A nanobody against a Streptomyces MoaF-related protein

The target was a MoaF-related domain-containing protein from Streptomyces, and the sequence used may represent just one of its domains.

Target sequence: MDTIGQTWAVDFGVDTPLGAGPFVATIRFDSTSKAVIVVTKGPGTLQGLTQNITYTSTRLRPCQYAITWHEPKTGAYVTQVEDFTARRVYDNILYGTKFFHMTGKLSRVR

The site combined strand residues, including Leu49, Gly75, Ala76, Tyr95 and Lys98, with loop residues, including Leu18, Pro43 to Leu46, Thr74 and Thr97. The binder was a nanobody of 114 residues, with three recognition loops, CDR1 to CDR3.

Starting binder: QVQLVESGGGLVQVGGSLRLSCVVSGSPFFFATVGWYRQAPGKRREMVADIPWNKGPKYAGSVKGRFTISRDNAKKTSYLQMNNVKPEDTGVYYCRLDDDYDYWGQGTQVTVSS

A model of the two together, with the target as the first chain:
Amino acid sequence: MDTIGQTWAVDFGVDTPLGAGPFVATIRFDSTSKAVIVVTKGPGTLQGLTQNITYTSTRLRPCQYAITWHEPKTGAYVTQVEDFTARRVYDNILYGTKFFHMTGKLSRVR
Amino acid sequence: QVQLVESGGGLVQVGGSLRLSCVVSGSPFFFATVGWYRQAPGKRREMVADIPWNKGPKYAGSVKGRFTISRDNAKKTSYLQMNNVKPEDTGVYYCRLDDDYDYWGQGTQVTVSS
């Protein structure tokens, strides 16, 4: 599955380890290693946060990927499993000694 | 090396205003709680205000309505706006960054004169 040139949304729901309320982010895949992350709904100063990231991707099987990146603005390291068949995301976020795990629903943005 | 550098302290008249700044380096800052504490001679260091990354600010009762804490994540900076200052506000003001570890600045002196 080729995601280059596509934008996908991840809806993490309203109750995550990062706080209460809606948390939705988008990923625009600009190349095999470059993407833009936007938090379109999020707690506190995450709301509206836009980051240019360099990511690595490992295909696990057809339409399922493990991707990893460093967030220049938050300092977090993220490993994310994307299942485009099941439309699920499994997010693992490391920030210093803190570790957050959350899951979301994946959908294509027009 | 995480460093917190306070500035903006000095002499201020009763009823006056002063703005303190705390610039943080060596930390991502983003998911931390940043706060301001103060210590008068012979007294314990006390919380003045803090602002978590994902919640609104909290204030000590003695400064509520007079002081405002804010943060600018892009500049890794916290501000404490001190309005309508009182003699009781005299002391050394310390910036605190509560992240994976507790970090403190060296402090900036505020002296309220009549």

Numbering runs sequentially along each chain and follows no antibody scheme. Every structure, and every gain, loss or tie, was computed rather than measured. Each design made one replacement in the binder and was compared with the baseline, the best design up to then.

The first design changed tryptophan 53 to phenylalanine in CDR2 and scored above the start, becoming the baseline. Tryptophan had rested against the target's Leu18, Pro43 and Leu46. Phenylalanine kept Leu46 and the backbone hydrogen bonding to Thr45, adding to the latter, while the binder's Asn54 settled against Leu18. The smaller ring may have let the loop sit more snugly.

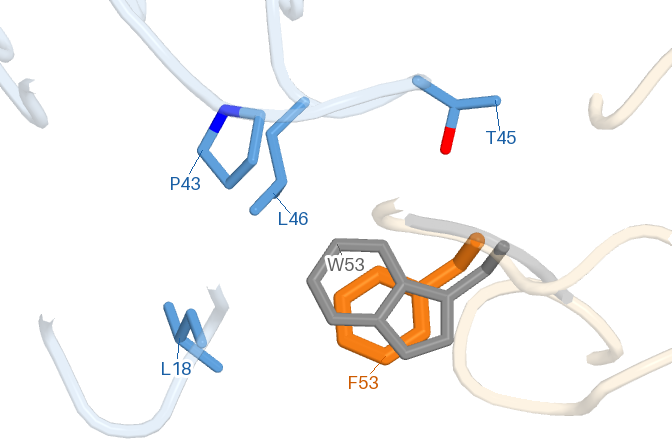
Tryptophan 53 to phenylalanine near Leu18, Pro43, Thr45 and Leu46, with the old side chain gray, the new one orange and target residues blue. Each close-up shows one of several predicted models, with close polar atoms joined by dashes; a bond that most other predictions lack is treated as absent in the text.

Changing phenylalanine 29 to proline in CDR1 scored far below the baseline. Phenylalanine had only grazed the target's Tyr95, yet the variant could not be placed reliably. So slight a contact does not explain this; proline, which restricts the backbone, may have distorted the loop.

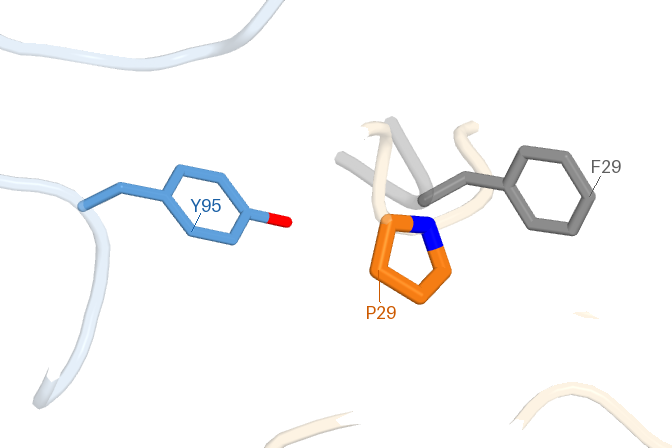
Phenylalanine 29 to proline, with the target's Tyr95.

Phenylalanine 53 to arginine also fell far below the baseline. The ring had lain against the target's Leu46, whereas arginine yielded no dependable model of the complex. A flexible, charged side chain probably suited this nonpolar spot poorly.

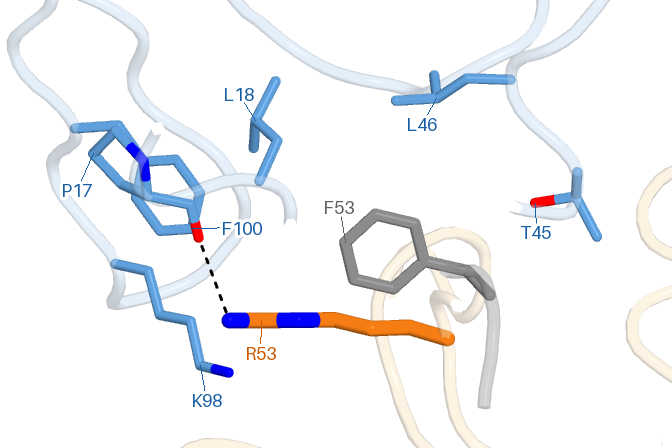
Phenylalanine 53 to arginine, with target residues including Leu18, Thr45 and Leu46.

With phenylalanine 30 to leucine, in CDR1, the design scored far below the baseline. Phenylalanine had covered the target's Thr45, Leu46, Leu49 and Thr74, and leucine left the binder's position uncertain. Being hydrophobic was apparently not enough without a broad, flat ring.

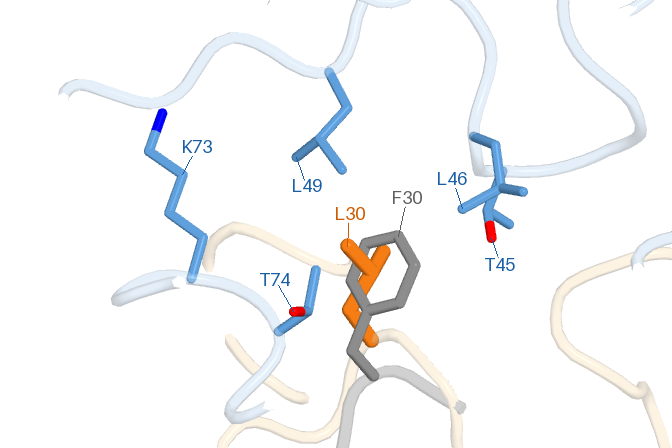
Phenylalanine 30 to leucine, with the target's Thr45, Leu46, Leu49, Lys73 and Thr74.

Phenylalanine 30 to tryptophan scored below the baseline. The larger ring retained the target's Thr45, Leu49 and Thr74, and the residue gained hydrogen bonds to the Lys73 backbone and Tyr95, but it lost Leu46. The polar contacts seemingly could not repay a poorer nonpolar fit.

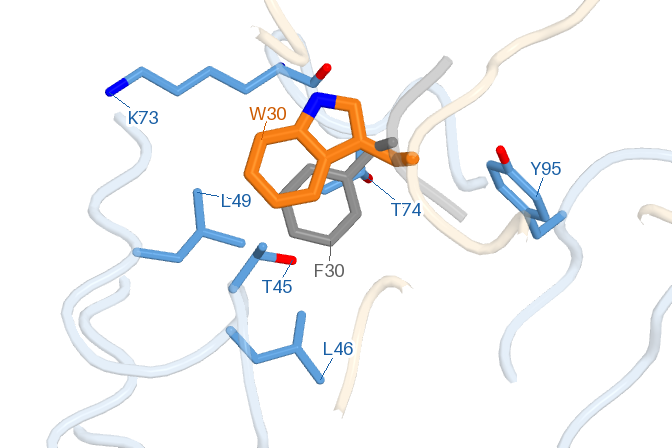
Phenylalanine 30 to tryptophan, with target residues including Leu46, Lys73 and Tyr95.

In CDR3, aspartate 99 to histidine came in below the baseline. Histidine still touched the target's Tyr95 but lacked aspartate's hydrogen bond to it, and the binder's framework residue Asn73 lost its bond to Thr45. A carboxylate was probably the better partner for the tyrosine hydroxyl.

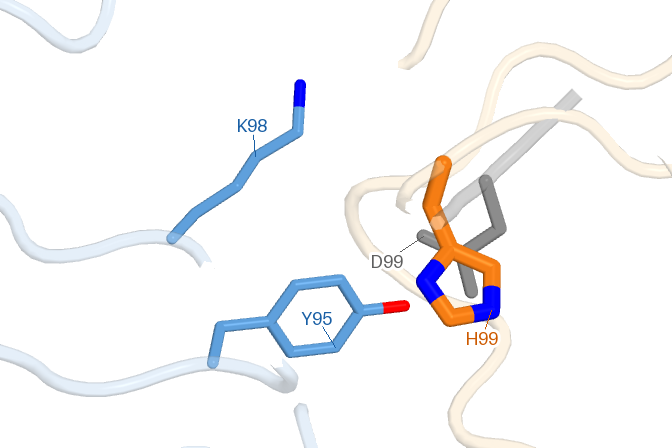
Aspartate 99 to histidine, with the target's Tyr95 and Lys98.

Phenylalanine 31 to tyrosine, in CDR1, scored about level with the baseline and was not kept. The ring stayed against the target's Thr74 and Tyr95 and reached Leu18, while the binder's Asn54 stopped leaning on that leucine. The added hydroxyl seemed tolerated without offering a net benefit.

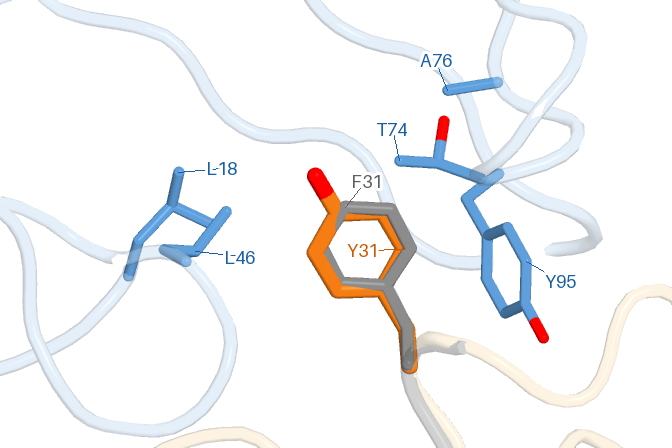
Phenylalanine 31 to tyrosine, with target residues including Leu18, Thr74 and Tyr95.

Next door, alanine 32 to glycine also roughly matched the baseline, which stayed in place. Both residues merely brushed the target's Tyr95, suggesting that the methyl group contributed little.

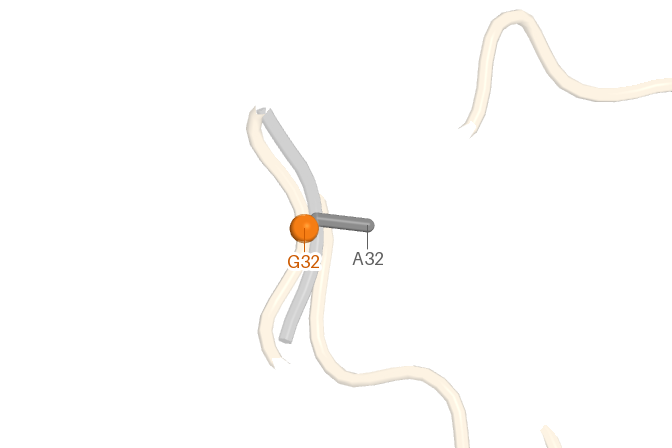
Alanine 32 to glycine, with no target residue near enough to draw.

Changing phenylalanine 30 to histidine put the design below the baseline. Histidine held the target's Leu49 and Thr74 and formed a backbone hydrogen bond to Tyr95, but gave up Thr45 and Leu46. Like tryptophan, it fared less badly than leucine, suggesting that an aromatic ring mattered and that phenylalanine's fitted best.

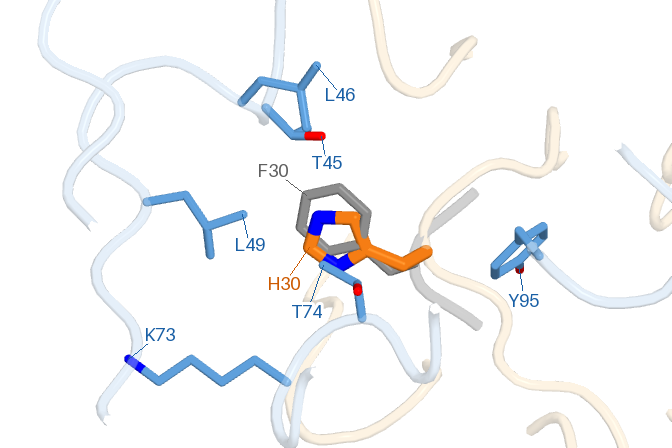
Phenylalanine 30 to histidine, with target residues including Thr45, Leu46, Leu49 and Thr74.

Phenylalanine 53 to isoleucine scored far below the baseline. Where phenylalanine had met the target's Thr45 and Leu46, isoleucine gave no trustworthy arrangement. Though nonpolar, it branches close to the backbone and probably could not mimic a flat ring.

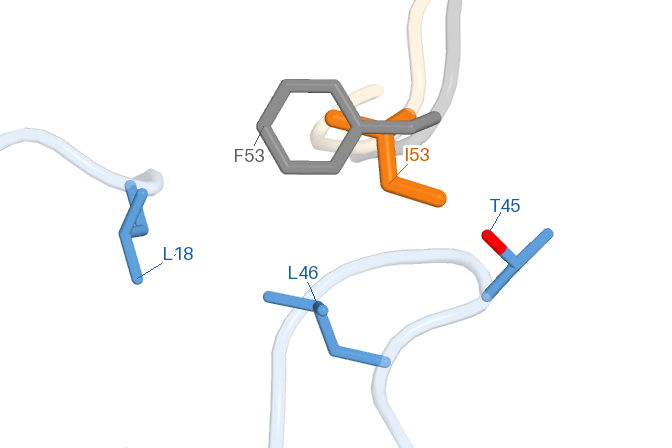
Phenylalanine 53 to isoleucine, with the target's Leu18, Thr45 and Leu46.

Proline 28 to phenylalanine, in CDR1, scored above the baseline and was carried forward. Proline had touched the target's Gly75 and Tyr95; phenylalanine kept both and extended to Thr74. Glycine has no side chain, so it plausibly left an open surface for the larger ring to cover.

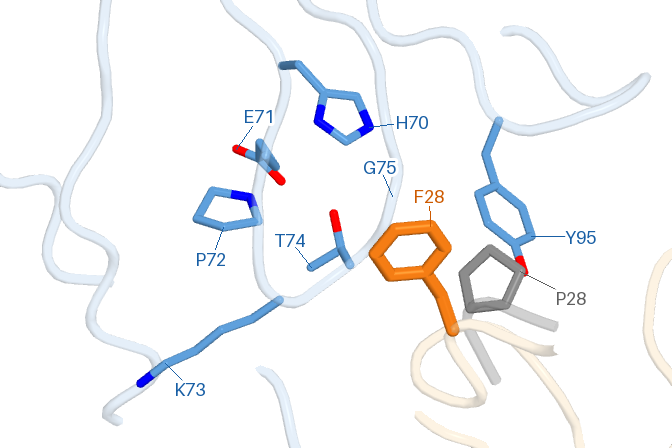
Proline 28 to phenylalanine, with target residues including Thr74, Gly75 and Tyr95.

In CDR2, asparagine 54 to aspartate landed far below the new baseline. Asparagine had nestled against the target's Leu18 and Pro43 and hydrogen-bonded to the Leu18 backbone, but the aspartate variant had no reliable placement. Aspartate is similar in shape, so its charge, or the loss of the amide's hydrogen-bond donor, was the likely cause.

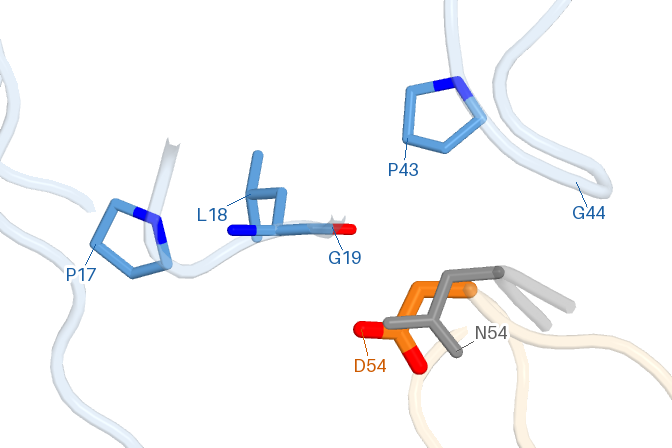
Asparagine 54 to aspartate, with target residues including Leu18 and Pro43.

Aspartate 100 to phenylalanine, in CDR3, scored below the baseline. By then, aspartate was hydrogen-bonding to the target's Thr97 and forming a salt bridge with Lys98. Phenylalanine instead lay against Gly75, Tyr95 and Gly96, and the binder shifted, pulling its Phe30 off Leu49 and Thr74. The polar links had probably helped hold the binder in register.

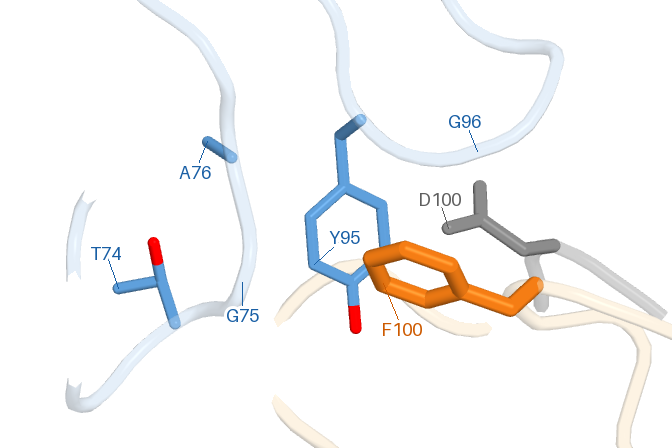
Aspartate 100 to phenylalanine near the target's Gly75, Tyr95 and Gly96, with the old binder laid onto the new pose.

The design with aspartate 99 to glutamate scored above the baseline and replaced it. Glutamate preserved the contact and hydrogen bond with the target's Tyr95, while the binder's Phe31 gained Ala76 and Lys98. Unlike histidine, it kept the carboxylate, and its extra length may have let neighboring residues settle closer.

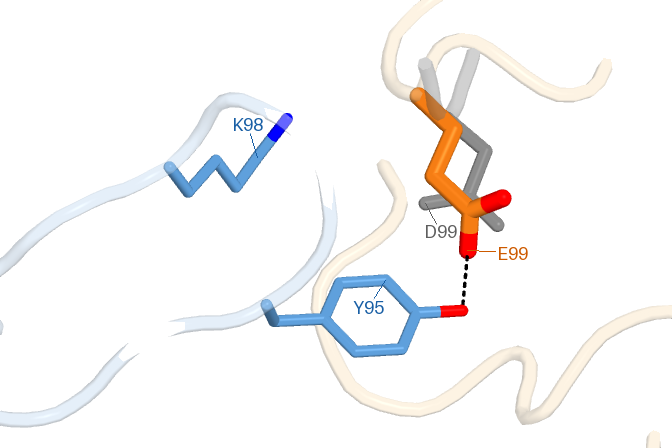
Aspartate 99 to glutamate, with the target's Tyr95 and Lys98.

Phenylalanine 30 to aspartate dropped far below this baseline. The ring had been resting on the target's Leu46, Leu49 and Thr74, and with aspartate the complex could not be modelled with confidence. A small, charged group was presumably a poor substitute beside these leucines.

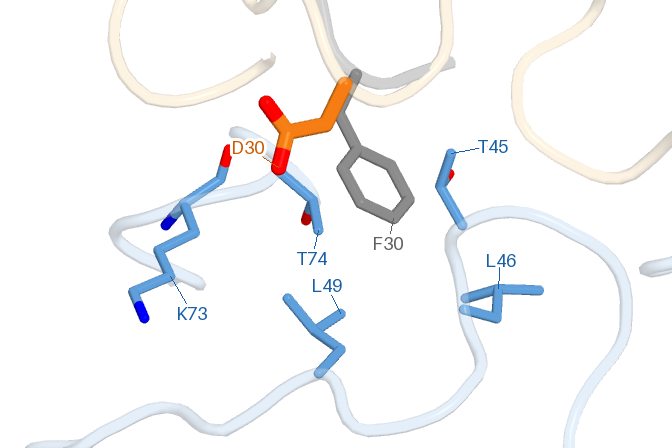
Phenylalanine 30 to aspartate near the target's Leu46, Leu49 and Thr74, with the variant laid onto the earlier pose.

Changing phenylalanine 28 to threonine scored far below the baseline. Threonine kept the target's Gly75 and Tyr95 and even hydrogen-bonded to the tyrosine, but it lost Thr74, and the binder's Phe31 lost Ala76 and Lys98. Broad coverage appeared to matter more here than an added hydrogen bond.

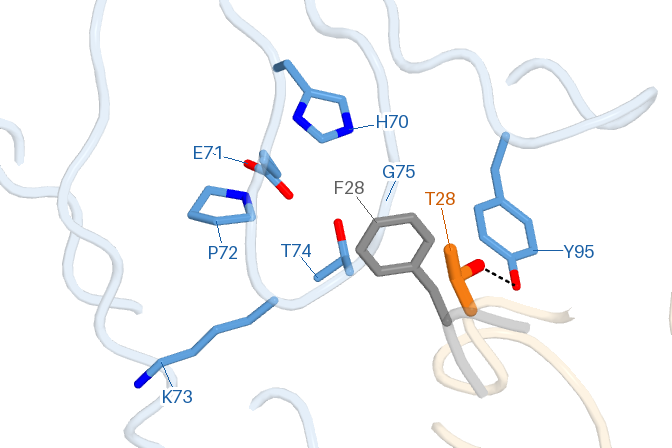
Phenylalanine 28 to threonine, with target residues including Thr74, Gly75 and Tyr95.

Asparagine 54 to aspartate, repeated on the baseline that now carried Glu99, again scored far below it. Asparagine's contacts with the target's Leu18 and Pro43 once more gave way to an uncertain placement, reinforcing the case for a neutral amide.

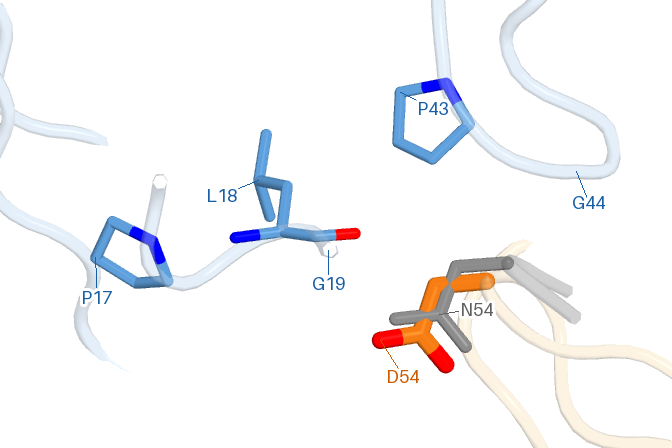
Asparagine 54 to aspartate in the Glu99 background, with target residues including Leu18 and Pro43.

Phenylalanine 53 to threonine scored far below the baseline. Phenylalanine had touched the target's Leu18 and Leu46 and bonded through its backbone to Thr45. Threonine made no lasting contact, and the binder shifted. Since arginine and isoleucine had also fared badly, a ring seemed necessary to seat this loop.

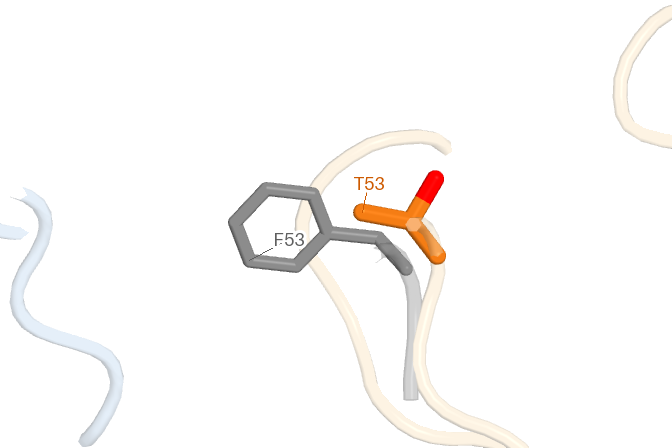
Phenylalanine 53 to threonine, with the old binder laid onto the new pose and no target residue near enough to draw.

The best design overall combined tryptophan 53 to phenylalanine, proline 28 to phenylalanine and aspartate 99 to glutamate. It scored far above the start, although its interface was predicted with only moderate confidence.

Final binder: QVQLVESGGGLVQVGGSLRLSCVVSGSFFFFATVGWYRQAPGKRREMVADIPFNKGPKYAGSVKGRFTISRDNAKKTSYLQMNNVKPEDTGVYYCRLDEDYDYWGQGTQVTVSS

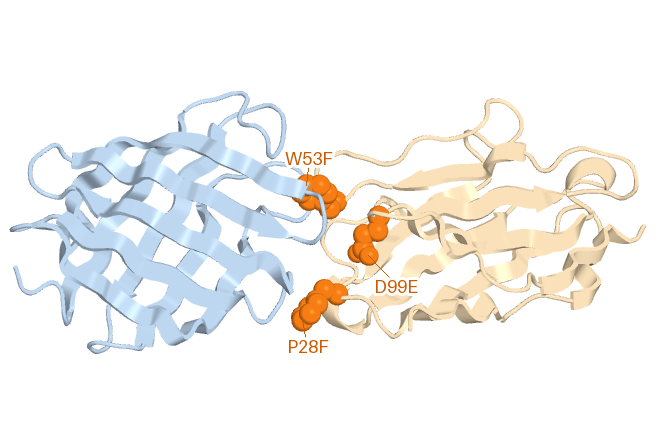
The final complex, with the target pale blue, the binder pale orange and the side chains that differ from the start as orange spheres.

The predictions favored aromatic rings in the binder's CDR1 and CDR2: Phe28 over the target's Thr74, Gly75 and Tyr95, Phe30 against Leu46, Leu49 and Thr74, and Phe53 beside Leu18 and Leu46, its backbone bonded to Thr45. Position 31, next to Thr74 and Tyr95, accepted phenylalanine or tyrosine. Polar partners completed the modelled interface, with the binder's neutral Asn54 at the target's Leu18 backbone, Glu99 at Tyr95, and Asp100 at Thr97 and Lys98. The predictions disfavored non-aromatic residues at binder positions 30 and 53, threonine at 28, proline at 29, aspartate at 54, and trading the acids at 99 and 100 for rings.